# Tuning a minibinder against a YceI-like protein

The target is a lipid/polyisoprenoid-binding YceI-like domain-containing protein from Gammaproteobacteria.

Target sequence: MSYFSFSRTTSLYQKRLAALLLLTGSIVSSHAAIYLLEPNNSNVLFAIDHFKTSTNTGGFYHLTGQLEYDKRAQTGNVSLIIPMNTLRTGNKAFDINLASADFFDIIQFPLASFVSTQWHFSNDKGRSGVTKVDGLLTLHGKTNPVTLTATKFNCYLSPIVKKTVCGGDFTTTIDRRKWDIRKYTLLGITEKVTLNIQIEAVRQ

Starting binder sequence: HLTAADRKEEREIEAKLKEAQKAIREARRKYMKSLLDVANAGDPSPEQQRKAYEALMEFVWLMQEYEKLQQQMEAFRRRHQ

Co-folded model of the target and the binder:
């Protein structure tokens, strides 16, 4: 009750201050530095087990998108665009099968994407860094929540290009059936898919 | 050392960049909303899926247009350094 002396007049004044803070808050939310993904250094690698005896691997390459990142404010926002026609496994017959309507259906769904909803940071032992990124993965025309574990994420000022570069490595395991990619499960190819995502982005 | 014509060209590119950034922010917002609608539906309709994919395509197209404008500005700066 020590604040009583201002309660009536300060209540109206506080409403005006809250309106000003909302306006400044909107301005601050638009200040994050924007980075564009470097397609030549941004990719998604995948691994699918076969009868738990071997691993089939491949990749999607030349990712595009945006990164907004502020280490001090501990904020981040990323949109990754995955061109599905960059699919390569090193086996042309397998590439054709995965591209077909029985799997990724690249003709109907030429793009996949990940859009972050929340970034998580660690402050252990006075260190701060990205630990996880929650978001929505769109694949095969289906959208589901996914959490990426950050195994590396750093920024540096490149003396060669004279711009800040941020990049990192992320990993997750998904159940492909949540994206209606169900073929070959009965033939012993597992439903679990490990994704390893590498991004590099250049400040604009 | 920039001419009046050069300054007009620079201002036109800058204006297009600002307009494109605004359009990208709106397209991203619409795309995010459509993704959340699909995720929350549990059994999304074909129309919800089509709408989300169309919003993705629009967002991607605007990102590509922005990259072209950035390349125009970089080329302008190189010509006048």
């Amino acid at each position: 009750m020590s604040y009583f002396s201002f309660s009536r007049t300060t209540s109206l004044y506080q409403k005006r201050l809250a309106a000003l803070l909302l306006l400044t808050g909107s301005i601050v939310s638009s200040h994050a530095a924007i980075y564009l993904l470097e397609p030549n250094n941004s990719n998604v690698l995948f691994a699918i087990d076969h009868f738990k005896t071997s691993t089939n691997t491949g990749g999607f390459y030349h990712l595009t998108g945006q990164l907004e990142y502020d280490k001090r404010a501990q904020t981040g926002n990323v949109s990754l665009i995955i061109p599905m026609n960059t699919l390569r496994t090193g086996n042309k017959a397998f590439d054709i099968n995965l591209a077909s309507a029985d799997f990724f259906d690249i003709i109907q769904f030429p793009l996949a994407s990940f859009v972050s909803t929340q970034w998580h940071f660690s402050n252990d032992k006075g260190r701060s860094g990205v630990t996880k990124v929650d978001g929505l993965l769109t694949l095969h025309g289906k959208t589901n929540p996914v959490t990426l574990t950050a195994t590396k994420f750093n920024c540096y000022l490149s003396p060669i290009v004279k711009k800040t570069v941020c990049g990192g490595d992320f990993t997750t395991t998904i159940d492909r059936r949540k994206w209606d990619i169900r073929k070959y499960t009965l033939l012993g190819i597992t439903e679990k898919v490990t994704l390893n995502i590498q991004i590099e982005a250049v400040r604009q | 050392h920039l001419t009046a014509a050069d300054r007009k060209e620079e201002r036109e590119i800058e204006a297009k960049l600002k307009e494109a950034q605004k359009a990208i922010r709106e397209a991203r917002r619409k795309y995010m909303k459509s993704l959340l609608d699909v995720a929350n539906a549990g059994d999304p309709s074909p129309e919800q899926q089509r709408k989300a994919y169309e919003a993705l395509m629009e967002f991607v197209w605007l990102m590509q247009e922005y990259e072209k404008l950035q390349q125009q500005m970089e080329a302008f700066r190189r010509r006048h350094q």

All structures and binding changes here are computational predictions, and none has been checked by measurement.

## The second helix and its neighbours

Does a binder with leucine in place of Tyr53, isoleucine in place of Phe59 and lysine in place of Glu74 still hold the target as well?

Prediction: No, it holds less well. In the parent sequence, Tyr53 rests against target Phe109 and Pro110 and hydrogen-bonds to the Leu111 backbone, while Phe59 covers target Ser79 and Ile81. Glu74 has no stable partner. Losing both rings may hurt, but the mutant cannot be placed reliably, so its contacts are unknown.

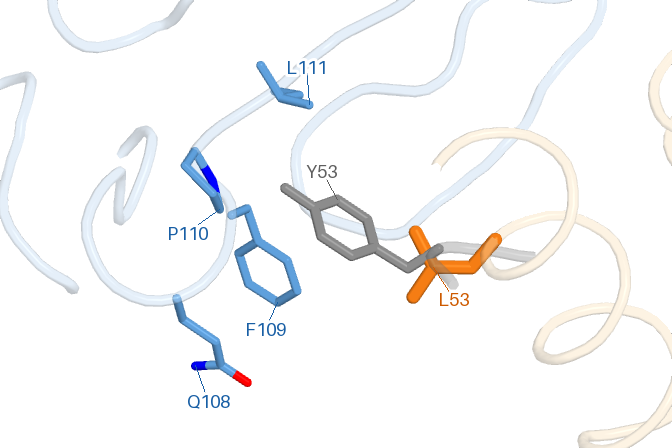
Leucine in place of Tyr53 near target Phe109, Pro110 and Leu111, with the old side chain gray, the new one orange and target residues blue. These views use one predicted model apiece and draw its polar contacts as dashes; a bond that most other predictions lack is treated as absent in the text.

Does leucine in place of Tyr53, with tyrosine in place of Met63, leave the target bound more firmly?

Prediction: No, less firmly. Flexible Met63 lies against target Gly65 and Gln66, where a rigid ring may fit poorly. The new pose is uncertain, and either substitution could be responsible.

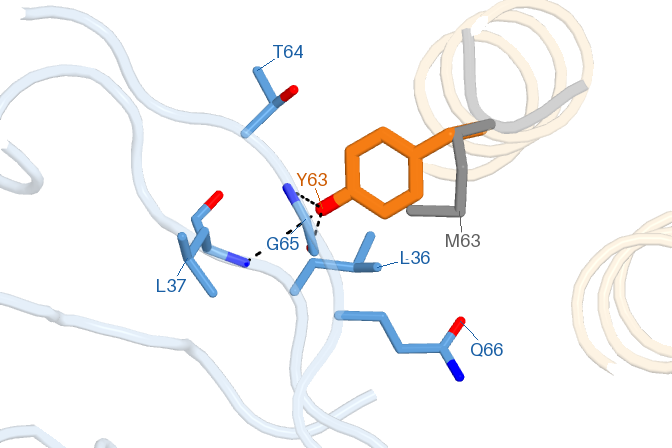
Tyrosine in place of Met63, near target Gly65 and Gln66.

Is asparagine in place of Tyr31, with serine in place of Met63, an upgrade?

Prediction: No, it's a downgrade. Tyr31 hydrogen-bonds to target Ser113 and leans on Val115. Both replacements are short and polar, so they probably cover less surface, though no dependable pose confirms this.

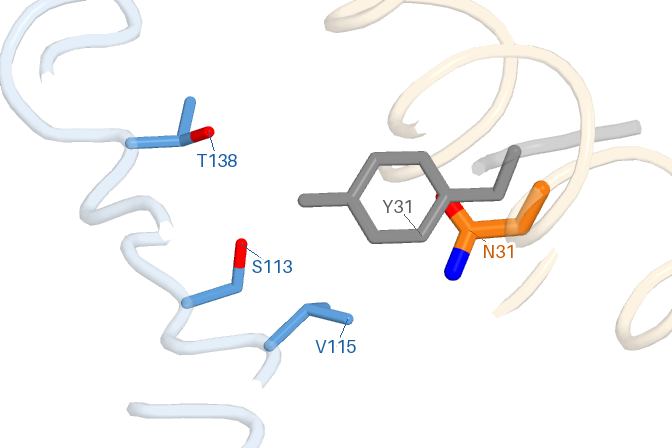
Asparagine in place of Tyr31, near target Ser113 and Val115.

Does the grip survive leucine in place of Ala39, phenylalanine in place of Tyr53 and threonine in place of Leu56?

Prediction: It weakens. Ala39 has no lasting contact, and Leu56 sits against target Ser113. The new contacts are unresolved, but phenylalanine lacks the hydroxyl for bonding to the target's Leu111 backbone, and threonine offers less nonpolar surface.

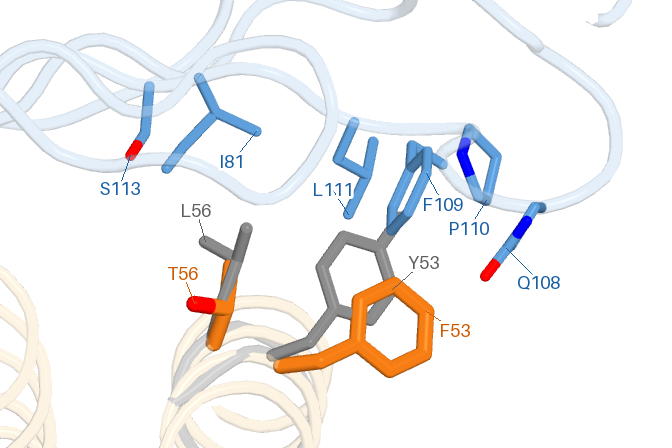
Phenylalanine in place of Tyr53 and threonine in place of Leu56, overlaid on the parent pose near target Leu111 and Ser113.

Does threonine in place of Leu56, with asparagine in place of Met63, tighten binding?

Prediction: No, it loosens it. The hydrophobic side chains facing target Ser113, Gly65 and Gln66 become smaller and more polar. Poorer packing is plausible, although the mutant's placement is unclear.

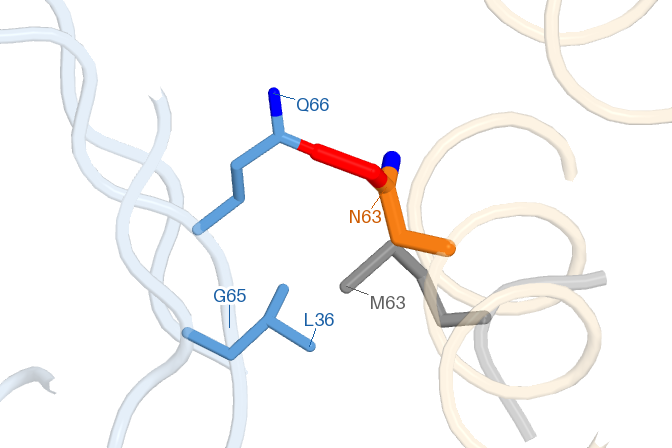
Asparagine in place of Met63, near target Gly65 and Gln66.

Is a mutant with isoleucine in place of Leu56 and methionine in place of both Phe59 and Glu74 an upgrade?

Prediction: No, it's a sideways move, and the parent sequence stays. Positions 56 and 59 remain hydrophobic, which may suffice opposite target Ser113, Ser79 and Ile81, but the pose is too doubtful to tell.

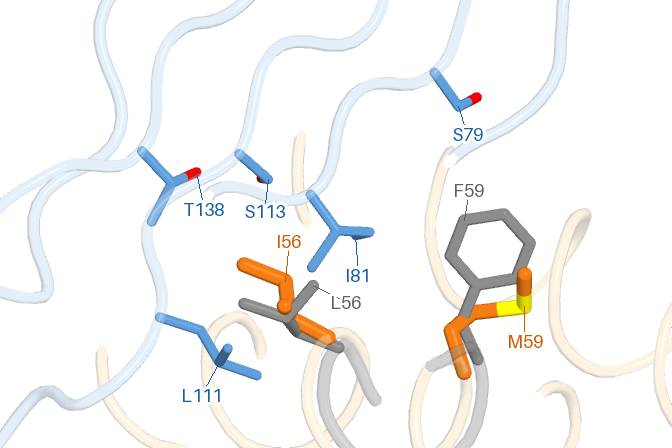
Isoleucine in place of Leu56 and methionine in place of Phe59, near target Ser79, Ile81 and Ser113.

## The first helix across the strands

Does the binder hold as well with histidine in place of Met32, phenylalanine in place of Leu56 and arginine in place of Gln70?

Prediction: No, it holds less well. Met32 lies on target Val115 and Thr117, and Gln70 hydrogen-bonds to target Gln204. Bulkier or stiffer replacements might disturb these contacts, though no reliable structure shows how.

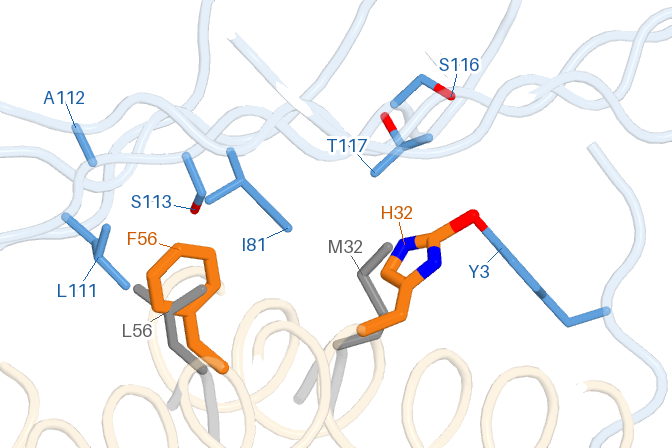
Histidine in place of Met32 and phenylalanine in place of Leu56, near target Ser113 and Thr117.

Is the target bound more firmly with isoleucine in place of Arg28 and phenylalanine in place of Leu35?

Prediction: No, less firmly. Isoleucine cannot reproduce Arg28's hydrogen bonds to target Asn77 and Ser79. A ring might also crowd Leu35's spot among target Val115, Leu136 and Thr143. The resulting arrangement is uncertain.

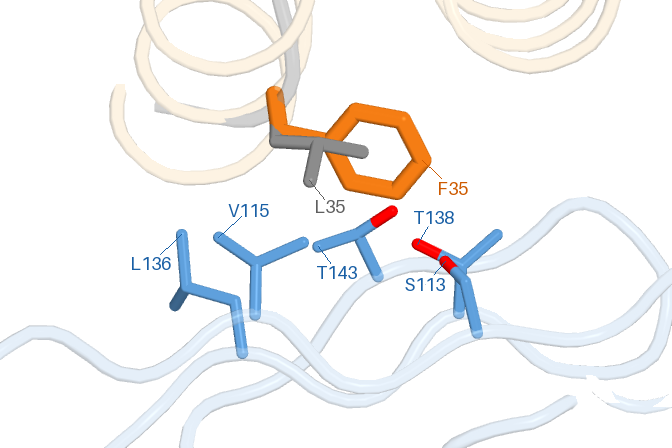
Phenylalanine in place of Leu35, overlaid on the parent pose near target Val115, Leu136 and Thr143.

Is glutamine in place of Tyr31, with lysine in place of Met32, an upgrade?

Prediction: Yes, a large one, and this mutant becomes the parent sequence. Gln31 keeps contact with target Val115 but gives up Ser113. Lys32 also lies along Val115 and trades contact with target Thr117 for a hydrogen bond to the Ser116 backbone. Binder Arg28 gains a bond to the target's Asn77 backbone and packing against Ser79.

Lysine may suit this strand because its carbon chain packs like methionine while its amine can reach a backbone carbonyl. Still, neither substitution can be credited alone.

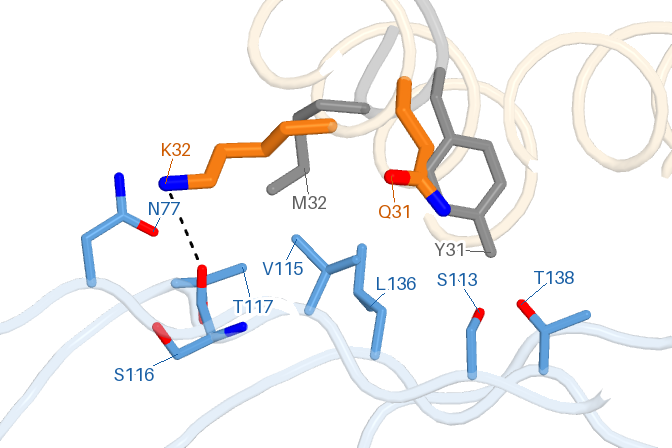
Glutamine in place of Tyr31 and lysine in place of Met32, near target Ser113, Val115 and Ser116.

Does a mutant with lysine in place of Arg28 and methionine in place of Leu36 hold as well as this new parent?

Prediction: No, far less well. Arg28 now hydrogen-bonds to target Gln66, Asn77 and Ser79 and forms a salt bridge with Glu68, while binder Leu36 meets target Leu136. Lysine keeps the charge but lacks arginine's forked head, so it may bridge fewer partners. The mutant has no trustworthy pose to check.

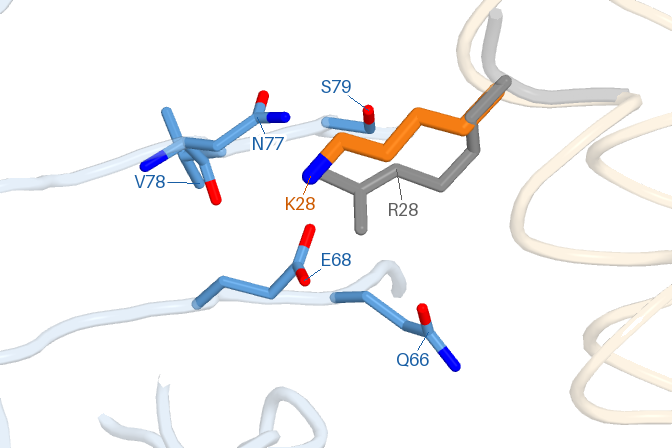
Lysine in place of Arg28, overlaid on the parent pose near target Glu68, Asn77 and Ser79.

## Both helices along the sheet

Do phenylalanine in place of Arg25, glutamate in place of Gln31 and tryptophan in place of Met63 give a firmer hold?

Prediction: No, a much weaker one. Position 25 loses its faint contact with target His31, Glu31 only grazes target Val115, and Trp63 fails to keep methionine's contacts with target Gly65 and Gln66. The binder shifts, gaining contacts at target Leu136 and Thr143, while Arg28 loses its bonds to target Glu68 and Asn77. That looks like a poor trade.

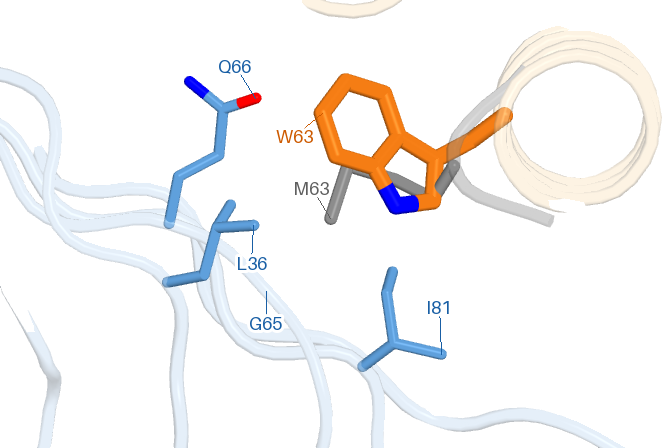
Tryptophan in place of Met63, near target Gly65, Gln66 and Ile81.

Is serine in place of both Leu56 and Gln70 an upgrade?

Prediction: No, it's a steep downgrade. Leu56 brushes target Leu111 and Ser113, and Gln70 bonds to target Gln204. Neither serine keeps a stable contact, probably because both are too short.

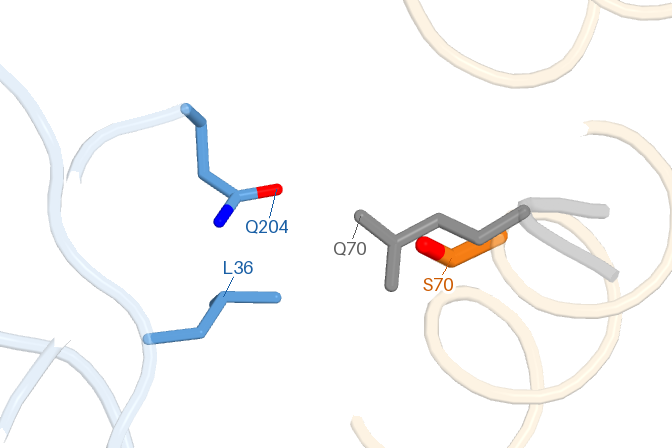
Serine in place of Gln70, near target Leu36 and Gln204.

Does the binder hold as well with threonine in place of Arg28, serine in place of Gln31 and asparagine in place of Met63?

Prediction: No, far less well. Threonine probably cannot span arginine's network around target Asn77, and the other substitutions shorten side chains facing target Val115 and Gly65. The mutant's own contacts cannot be assigned.

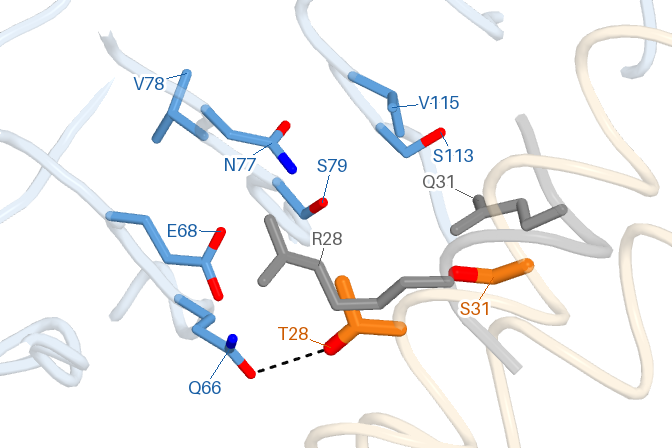
Threonine in place of Arg28 and serine in place of Gln31, near target Asn77, Ser79 and Val115.

Does leucine in place of Ile24, with phenylalanine in place of Leu36, secure the target more firmly?

Prediction: No, much less firmly. Ile24 only skims target Gln66, and binder Leu36 rests on target Leu136. The ring may be too bulky, but with the pose in doubt, these contacts do not explain so large a drop.

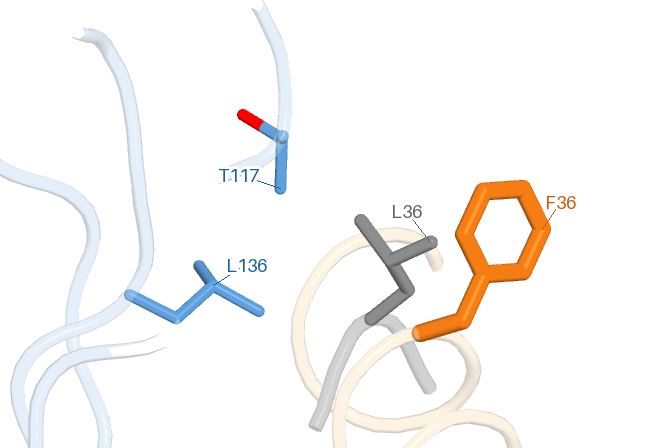
Phenylalanine in place of binder Leu36, near target Thr117 and Leu136.

Is the combination of histidine in place of Gln31, arginine in place of Ala52 and leucine in place of Met63 an upgrade?

Prediction: Yes, and it becomes the parent sequence. Binder His31 lightly touches target Ser113 and Val115. Arg52 just reaches target Thr138, Gly141 and Thr143, where alanine had no steady partner, and Leu63 keeps target Gly65 but leaves Gln66.

The binder also shifts. Its Gln21 meets target Ile34, Ile24 settles on target Gln66, and Arg25 bonds to the target's Ala32 backbone, while Arg28 loses its bonds to target Gln66, Glu68 and the Asn77 backbone. The benefit may come from this repositioning, which cannot be traced to one substitution.

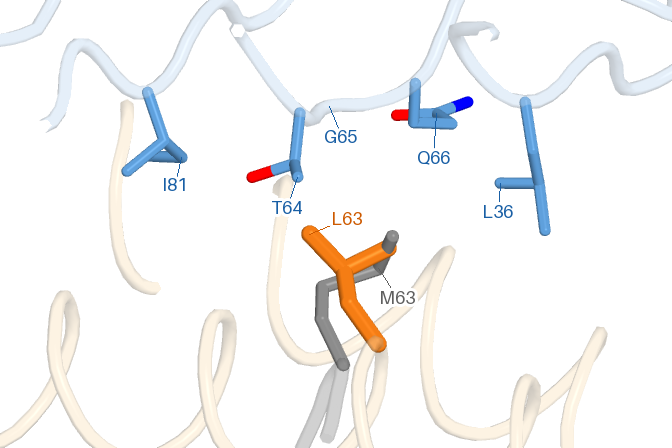
Leucine in place of Met63, near target Thr64, Gly65 and Gln66.

## Around target Gln66 and Ser79

Does a mutant with glutamate in place of Arg7 and tyrosine in place of Phe59 hold on as well?

Prediction: No, it holds less well. Position 7 has no stable contact either way. Tyr59 keeps the packing on target Gln66, Ser79 and Ile81 and adds a hydrogen bond to Gln66. Binder Arg28 and Lys32 regain their links to target Glu68 and Ser116, but binder Ile24 and Arg25 lose packing, which may outweigh the added bonds.

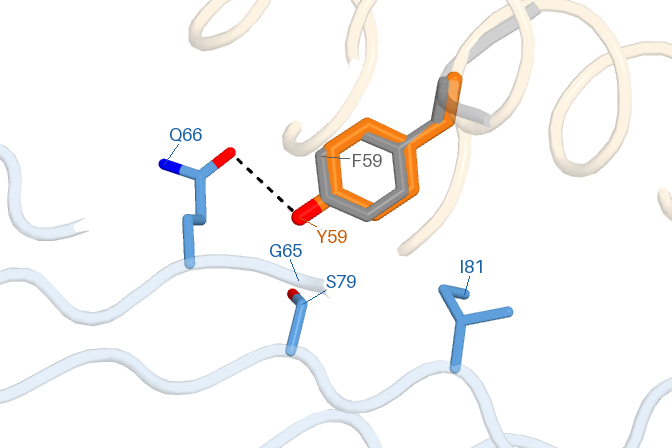
Tyrosine in place of Phe59, near target Gln66, Ser79 and Ile81.

Does glutamine in place of Arg28, with tyrosine in place of Phe59, leave the target bound more firmly?

Prediction: No, about as firmly, so the parent sequence stays. Gln28 preserves the hydrogen bonds to target Asn77 and Ser79, suggesting that a positive charge is dispensable here. Tyr59 bonds to both the side chain and backbone of target Gln66, and Lys32 regains its bond to target Ser116, but binder Ile24 and Arg25 again lose some packing.

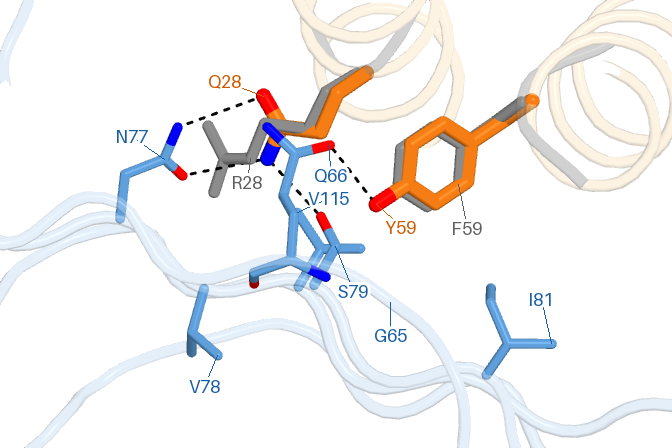
Glutamine in place of Arg28 and tyrosine in place of Phe59, near target Gln66, Asn77 and Ser79.

## The whole interface

The best design carries His31, Lys32, Arg52 and Leu63. It has a confidently modelled interface and is predicted to bind far better than the start.

Final sequence: HLTAADRKEEREIEAKLKEAQKAIREARRKHKKSLLDVANAGDPSPEQQRKRYEALMEFVWLLQEYEKLQQQMEAFRRRHQ

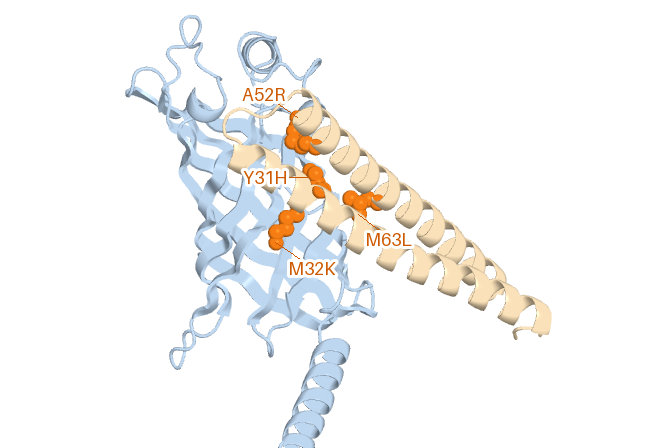
The final complex, with the target pale blue, the binder pale orange and side chains that differ from the start as orange spheres.

Since every mutant combines substitutions, what this target wants at each position is an inference. On the first helix, the predictions favor arginine or glutamine at 28 to bond with target Asn77 and Ser79, lysine at 32 along target Val115, and leucines at 35 and 36 against target Val115, Thr143 and Leu136. Position 31 accepts glutamine or histidine. Binder Gln21, Ile24 and Arg25 gather around target Ile34, with Arg25 also pairing with target Glu68.

On the second helix, they favor hydrophobic side chains at 56, 59 and 60 over target Leu111 and Ile81, leucine or methionine at 63 against target Gly65, and Tyr66 and Gln70 bonding to target Gln204. They argue against rings at 35, 36 and 63, small polar residues at 56 and 63, and extra hydrogen bonds that come at the expense of packing.